Nanobody mutations at the surface of a bacterial GAF domain

The surface covered by the nanobody ran across loops, short helical stretches and a strand of a bacterial GAF domain-containing protein. It combined exposed hydrophobic side chains with charged lysine, arginine and glutamate residues. All structures and binding outcomes described here were computed, and none was measured in an experiment.

Target sequence: MHINPERSDRPDYDLLVRQVTSVLEGERDLTANASQFSALVYDTLSSLNWAGFYFTVPSKKGEGQDLLVGPFQGKPACARIPFGRGVCGTTAVKRETIVVPDVHAFPGHIACDSASASEIVIPVIKDDKLIGVFDIDSPKPDRFSEEDRAGLEAMLAAFIAATDF

Starting nanobody sequence: QVQLVESGGGLVQAGGSLRLSCAASRSDFSFIVMGWYRQAPGKQRELVADIFRGGWIRYADSVKGRFTIARDNAKNTAYLQMNSLKPEDTAVYYCNAVLDDDYATLLWGQGTQVTVSS

This is the structural model for those sequences.
Amino acid sequence: MHINPERSDRPDYDLLVRQVTSVLEGERDLTANASQFSALVYDTLSSLNWAGFYFTVPSKKGEGQDLLVGPFQGKPACARIPFGRGVCGTTAVKRETIVVPDVHAFPGHIACDSASASEIVIPVIKDDKLIGVFDIDSPKPDRFSEEDRAGLEAMLAAFIAATDF
Amino acid sequence: QVQLVESGGGLVQAGGSLRLSCAASRSDFSFIVMGWYRQAPGKQRELVADIFRGGWIRYADSVKGRFTIARDNAKNTAYLQMNSLKPEDTAVYYCNAVLDDDYATLLWGQGTQVTVSS
């Protein structure tokens, strides 16, 4: 995969939602669709250094839940993140999107990739069940606007609709 | 069992101010994050503000510059100062918090009504 530096900083999210639907048509497998979705996001949005899923699993150490890394694009990342820890773990608990303009100011930030400066994490929810989170990192501070949040949430909704969990 | 108790709601004229408080029933826990959500009639519950133990804060765009969140970690209490209130701010305001425990338990208060008359 290559990153095109002329990728739009202001994507047409209506078009991208249609592209998600088209790319995922005919396949409902979670691994396949999560892999395709991560690749589509990583390829179409500018200035990203990571895009991928973490899935809810039982905690390794005690009672509770963890996030375990799933399909992604980018450099190797943290394999496991406890609920409540970092941006991803906080998103899993709060069940709403968290946009972090400066990851170095976020308390308890888990620095899986030192190149990251900003982050958006979106909960993956189906039928009121938390499946996991979708995590996107950028080396640029303040990369993710409200327009990006709304557009990415709409793209993720199309992924969820196309996928069996 | 830790409970969150909201106070400070009520009726206020547009342009006025209110201060909400959210107190934990015990002081022997710590919270990763405390925050405020609101739900207007016929609308979905929405974030108003969150404040993390380390002082990181986020605000909904609709309240930036008008509302200020703060926390007193010693009292396990969060405060929401609401200035320049508008009729659109009318809602039930709910406190929530995430415990710093093995479960990252999310707690909700029962809510407090804020009504802003025009």

Residues are numbered sequentially along each chain, not by an antibody numbering scheme. In the starting model, the binder's framework residue Y37, CDR2 residues D50 and R58, and CDR3 residue N96 made polar contacts with target K94 and E96. Binder F52 and W56 lay against the patch around target F106, while CDR3 reached target E63, F83, R85 and V93. Each mutant was made from the best design so far, called the baseline, and compared with it.

The mutation A104N reduced predicted binding. The alanine, in CDR3, had rested against target F83, and the mutant could not be placed on the target with confidence. A larger, polar amide was probably a poor substitute for a methyl group beside an aromatic ring. The starting design remained the baseline.

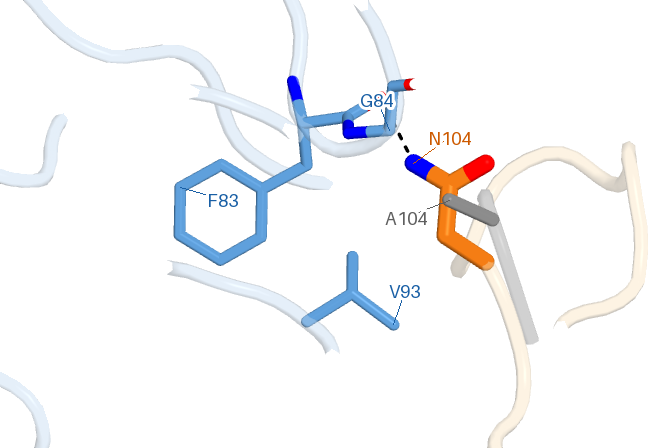
A104N near target F83, G84 and V93, with the old side chain in gray, the new one in orange and target residues in blue. These views use one predicted model apiece and draw its polar contacts as dashes; the text goes by what most predictions agree on, which may be fewer bonds.

With F52D and Y103H together, computed binding went down. Binder F52 had packed against target T90, F106 and P107, while Y103 had hydrogen-bonded to target E63 and lain against E63 and G64. No reliable complex emerged, and both mutations were dropped. A carboxylate would be costly to bury in a largely nonpolar patch, but the two effects could not be separated.

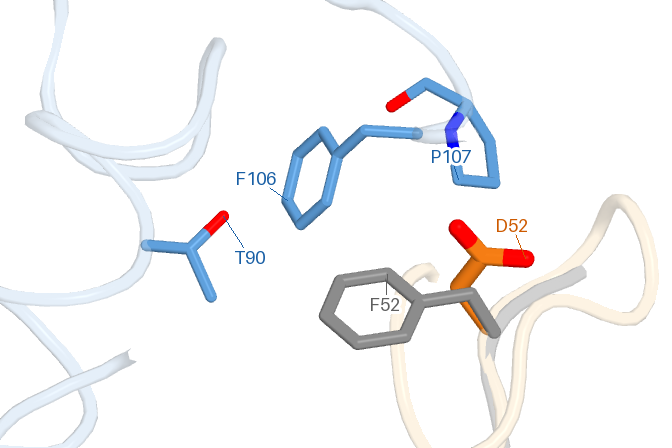
F52D near target T90, F106 and P107, with the mutant laid onto the earlier design's pose.

The pair W56I and Y103S was computed to be unfavorable. The broad ring of binder W56 had covered target V100, A105, F106 and P107, an area that isoleucine could hardly span, and serine was too short to reproduce the tyrosine's contacts. The docking became uncertain, and this mutant alone could not show which change mattered. The baseline stood.

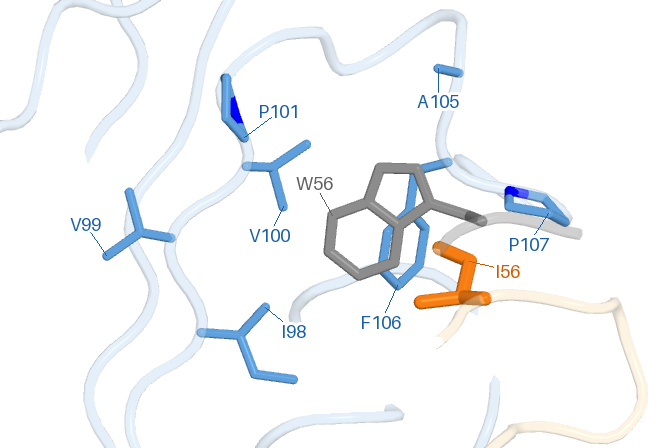
W56I beside target I98 to P101 and A105 to P107.

Combining G54S with D100A reduced predicted binding. Binder G54, in CDR2, had only grazed target P107, whereas D100, in CDR3, had formed a salt bridge with target R85. Alanine could not pair with that charge, and serine may have constrained the loop. Either could have caused the loss of a well-defined complex, and neither was kept.

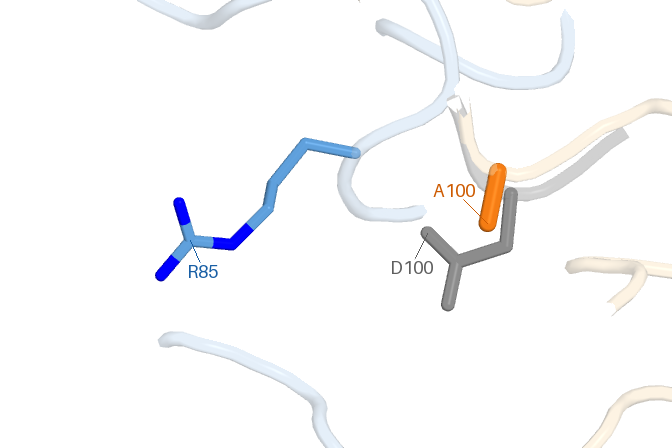
D100A and target R85.

Y103S on its own improved predicted binding. The tyrosine's hydrogen bond to target E63 and its packing on E63 and G64 disappeared, and the serine made no lasting contact in their place. Those interactions were evidently dispensable, though the contacts did not explain why removing them helped. The result also pointed to W56I as the likely liability in the earlier pair. This mutant became the baseline.

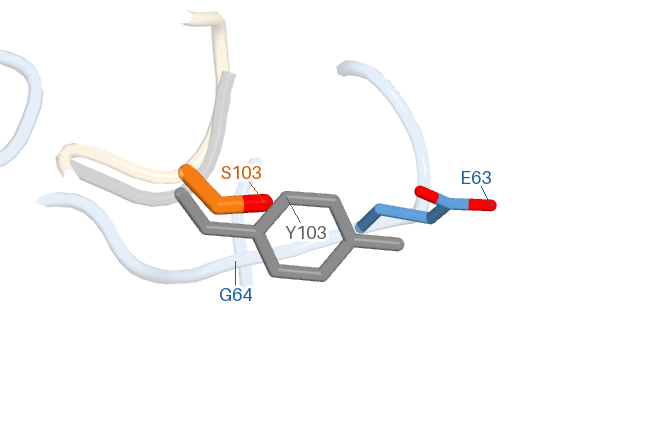
Y103S near target E63 and G64.

Computed binding went down sharply with A104Q. As with asparagine, an amide replaced the methyl group that had touched target F83, and no trustworthy binding mode remained. The site appeared to suit a small, nonpolar residue, so alanine stayed.

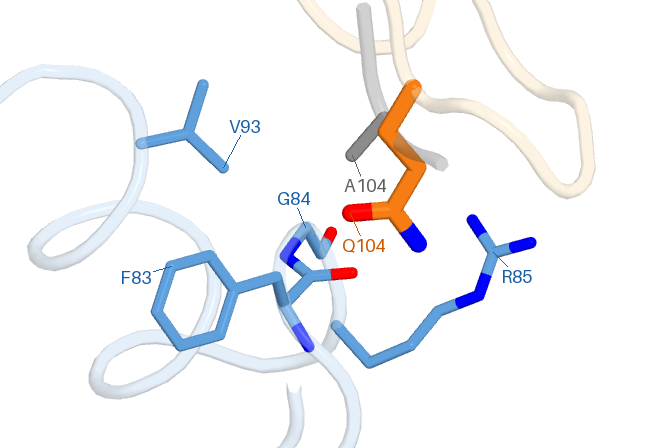
A104Q near target F83, G84, R85 and V93, with the mutant superposed on the earlier design's pose.

N96G greatly reduced predicted binding. The asparagine had hydrogen-bonded to target K94, whose amino group pairs well with an amide oxygen. Glycine offered no such partner and may also have loosened the base of CDR3. The mutant had no dependable placement and was discarded.

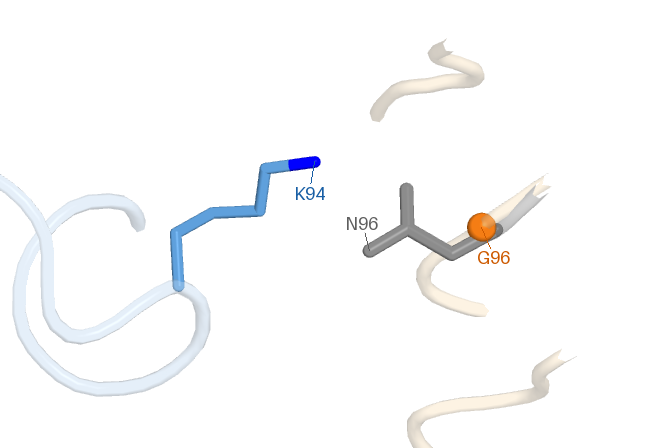
N96G and target K94, with the mutant laid onto the earlier design's pose.

At the same position, N96I was computed to be strongly unfavorable. Isoleucine supplied bulk but could not accept a hydrogen bond from target K94, and the complex was again poorly defined. Taken with the glycine result, this suggested that the lysine needed a polar neighbor here. The baseline kept N96.

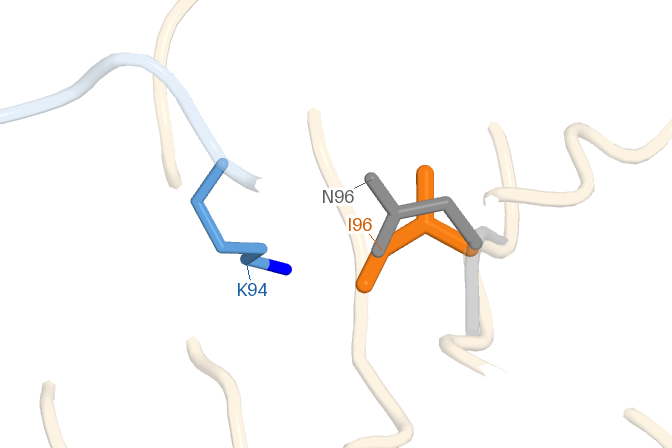
N96I and target K94, with the mutant superposed on the earlier design's pose.

Predicted binding was much reduced by G55L. This CDR2 glycine had made no persistent contact with the target, so lost contacts could not explain why the docking became unreliable. Glycine can adopt backbone angles that strain other residues, and the loop may have depended on that freedom. The leucine was not retained.

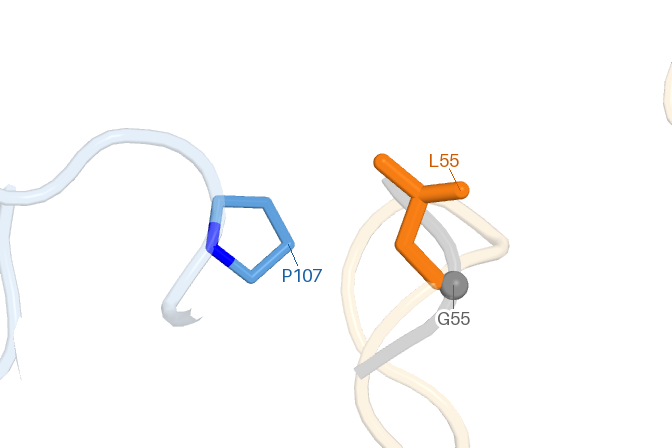
G55L near target P107.

With G54V, computed binding went far down. The glycine had only brushed target P107, yet the valine mutant could not be docked with certainty. A branched side chain may have distorted the turn or crowded the target, which would also fit the earlier mutant containing G54S. The baseline was left as it was.

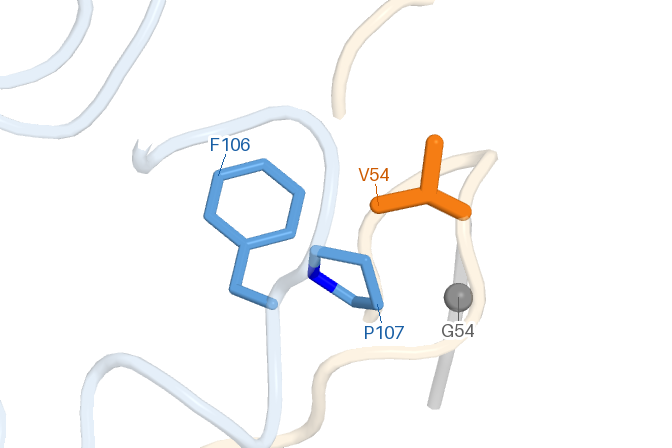
G54V near target F106 and P107.

The CDR1 mutation I32L improved predicted binding. Isoleucine had packed on target G84, and leucine reached R85 as well. Moving the branch point outward probably let an equally hydrophobic side chain fit this loop better. The gain came even though binder R53 now lay near the like charge of target R85. L32 was carried forward.

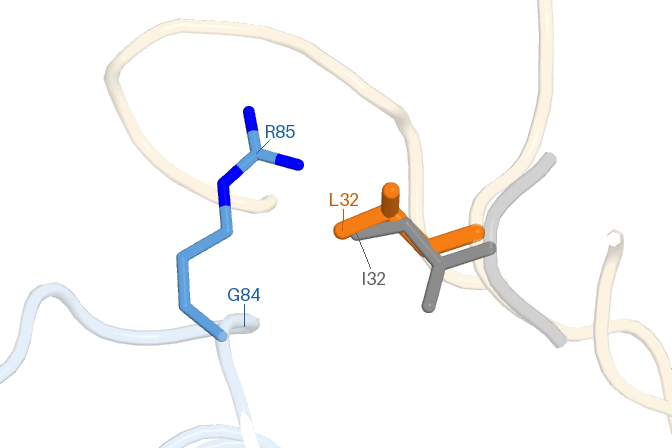
I32L beside target G84 and R85.

R58K was computed to be highly unfavorable. The arginine had formed a salt bridge with target E96, hydrogen-bonded to the backbone of target T97 and packed on target I98. Lysine preserved the charge, but no reliable complex was found. The reach and flat, multi-donor guanidinium group of arginine seemed to matter beyond charge alone, and R58 stayed.

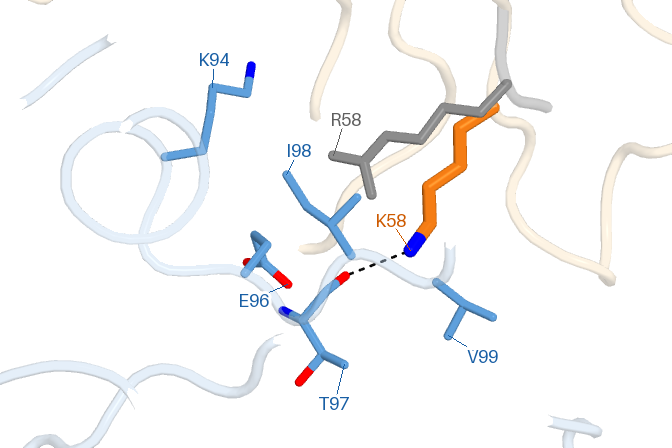
R58K near target K94, E96, T97, I98 and V99.

Computed binding went up with F52W. Phenylalanine had touched target T90, F106 and P107. Tryptophan kept T90 and F106, gave up P107 and reached target V87 and I98, suggesting that the larger ring filled the hydrophobic patch more fully. Its neighbors paid a price: binder W56 lost target A105 and P107, and binder R58 lost its hydrogen bond to the target T97 backbone. The W52 mutant became the baseline.

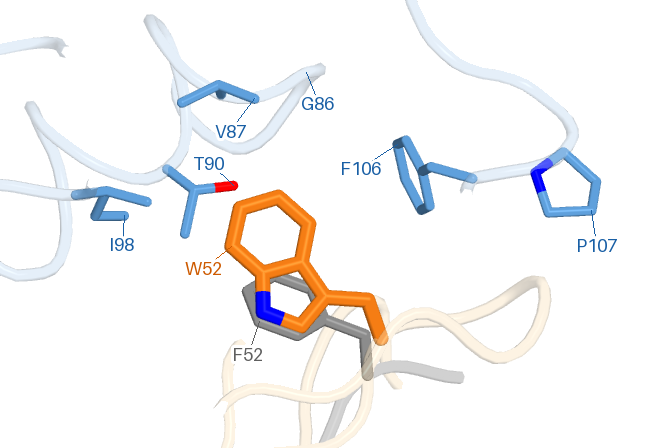
F52W among target G86, V87, T90, I98, F106 and P107.

L32Q and V33H together reduced predicted binding severely. In the baseline, these CDR1 residues had packed on target G84 and K94, respectively. Both mutations put a more polar group where a hydrocarbon had been, and the mutant's position on the target became uncertain. Their separate contributions were unknown, and both were set aside.

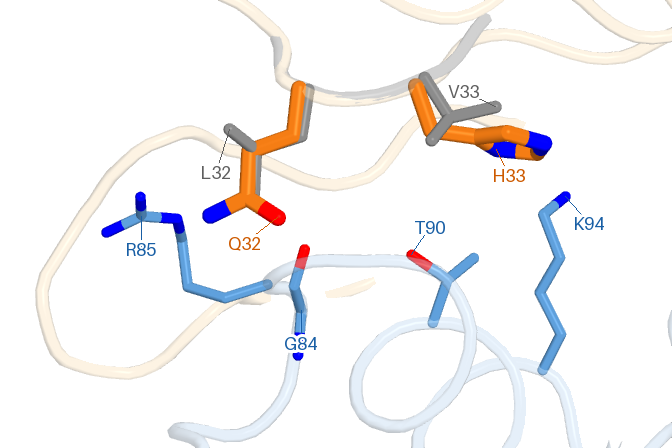
L32Q and V33H near target G84, R85, T90 and K94, with the mutant laid onto the earlier design's pose.

The combination of N96Q and V98I was computed to be favorable. Glutamine preserved the hydrogen bond to target K94, which glycine and isoleucine could not have made. Binder I98 kept the valine's contact with target V93 and extended to K94, whose long hydrocarbon stem can support nonpolar packing. Meanwhile, binder V33 lost contact with K94, and binder D50 no longer sat close to the like charge of target E96. Neither mutation could be credited alone, and both entered the baseline.

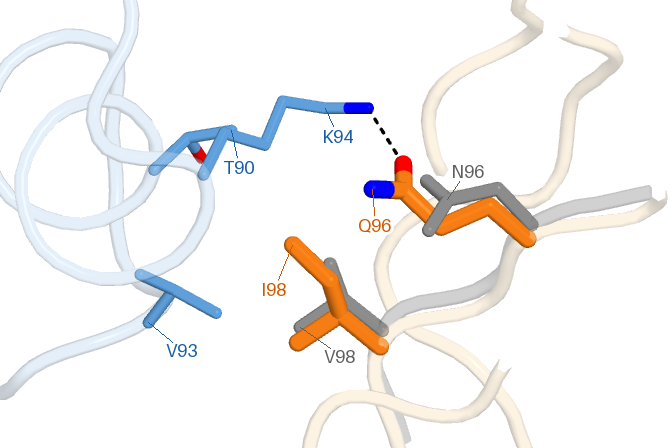
N96Q and V98I near target T90, V93 and K94.

R58I reduced predicted binding. The mutation removed a possible repulsion from target K94, but also the salt bridge with target E96 and the packing on target I98. Isoleucine touched target V100 instead. Binder W52 gained a hydrogen bond to target T90 while losing target I98, and binder W56 reached target V87. These new contacts apparently did not make up for the arginine, which was retained.

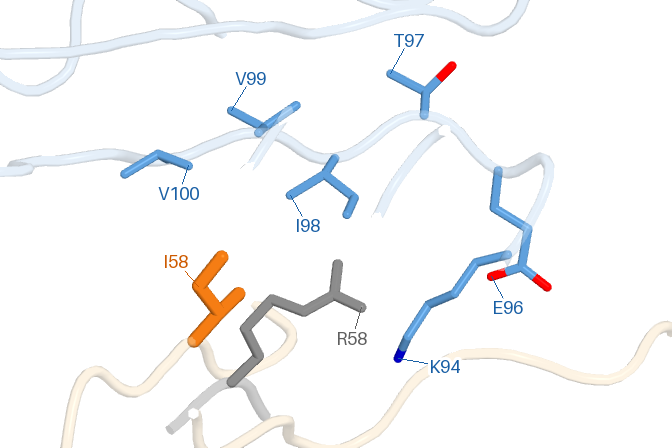
R58I beside target K94 and E96 to V100.

A104H sent computed binding steeply down. Histidine still packed on target F83, and it added contact with target G84 and a hydrogen bond to the F83 backbone. The extra contacts did not explain the loss, but all the larger, polar replacements here had fared poorly, perhaps through crowding or the cost of shedding water. The baseline kept A104.

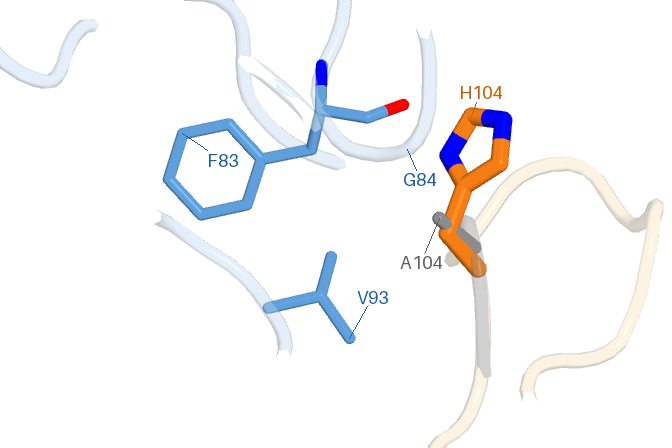
A104H near target F83, G84 and V93.

D102T left predicted binding essentially unchanged. The CDR3 aspartate had only skimmed target E63 and G64, and threonine stayed in marginal contact with E63. Removing a negative charge near a glutamate might have helped, but the position was probably too peripheral to matter. The mutation was not adopted.

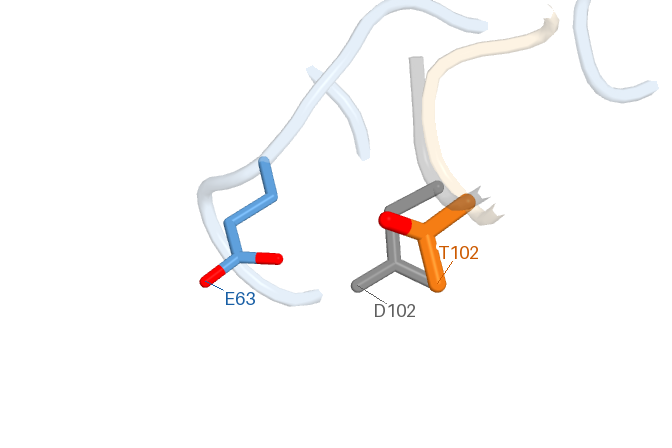
D102T and target E63.

The best design overall carried I32L, F52W, N96Q, V98I and Y103S. Its predicted binding was greatly improved over the start, and its interface was modeled with confidence.

Final nanobody sequence: QVQLVESGGGLVQAGGSLRLSCAASRSDFSFLVMGWYRQAPGKQRELVADIWRGGWIRYADSVKGRFTIARDNAKNTAYLQMNSLKPEDTAVYYCQAILDDDSATLLWGQGTQVTVSS

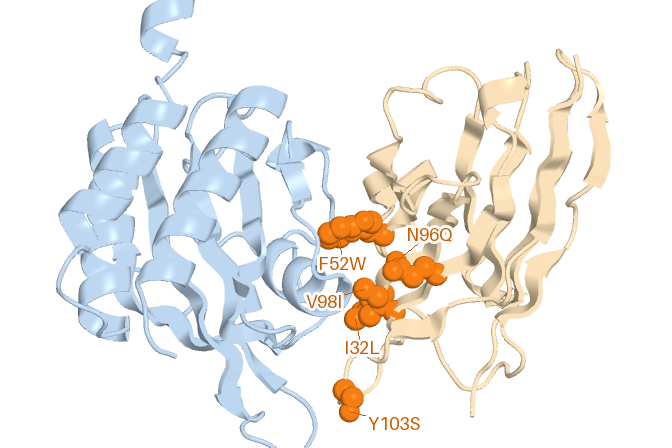
The whole final complex, with the target in pale blue, the binder in pale orange and the side chains that differ from the start as orange spheres.

For this target, the predictions favored large aromatic side chains on the hydrophobic patch, with binder W52 against target V87, T90, I98 and F106, and binder W56 against V100 and F106. Beside that patch, they favored polar partners for target K94 and E96: an amide at binder position 96 and arginine at 58. Binder Y37 and D50 also served this charged pair, although neither was varied. Aliphatic residues suited the flanks, with binder L32 on target G84 and binder I98 and L106 on target V93. Binder D100 supplied a salt bridge to target R85, though its value was never isolated.

The predictions also favored keeping alanine at binder position 104 and glycine at 54 and 55, and preferred serine to tyrosine at 103, so contact with the target's E63 loop appeared optional. The changes to avoid were larger polar groups against target F83, bulk in the CDR2 turn, loss of the amide facing target K94, and replacement of binder R58, even by a residue of the same charge.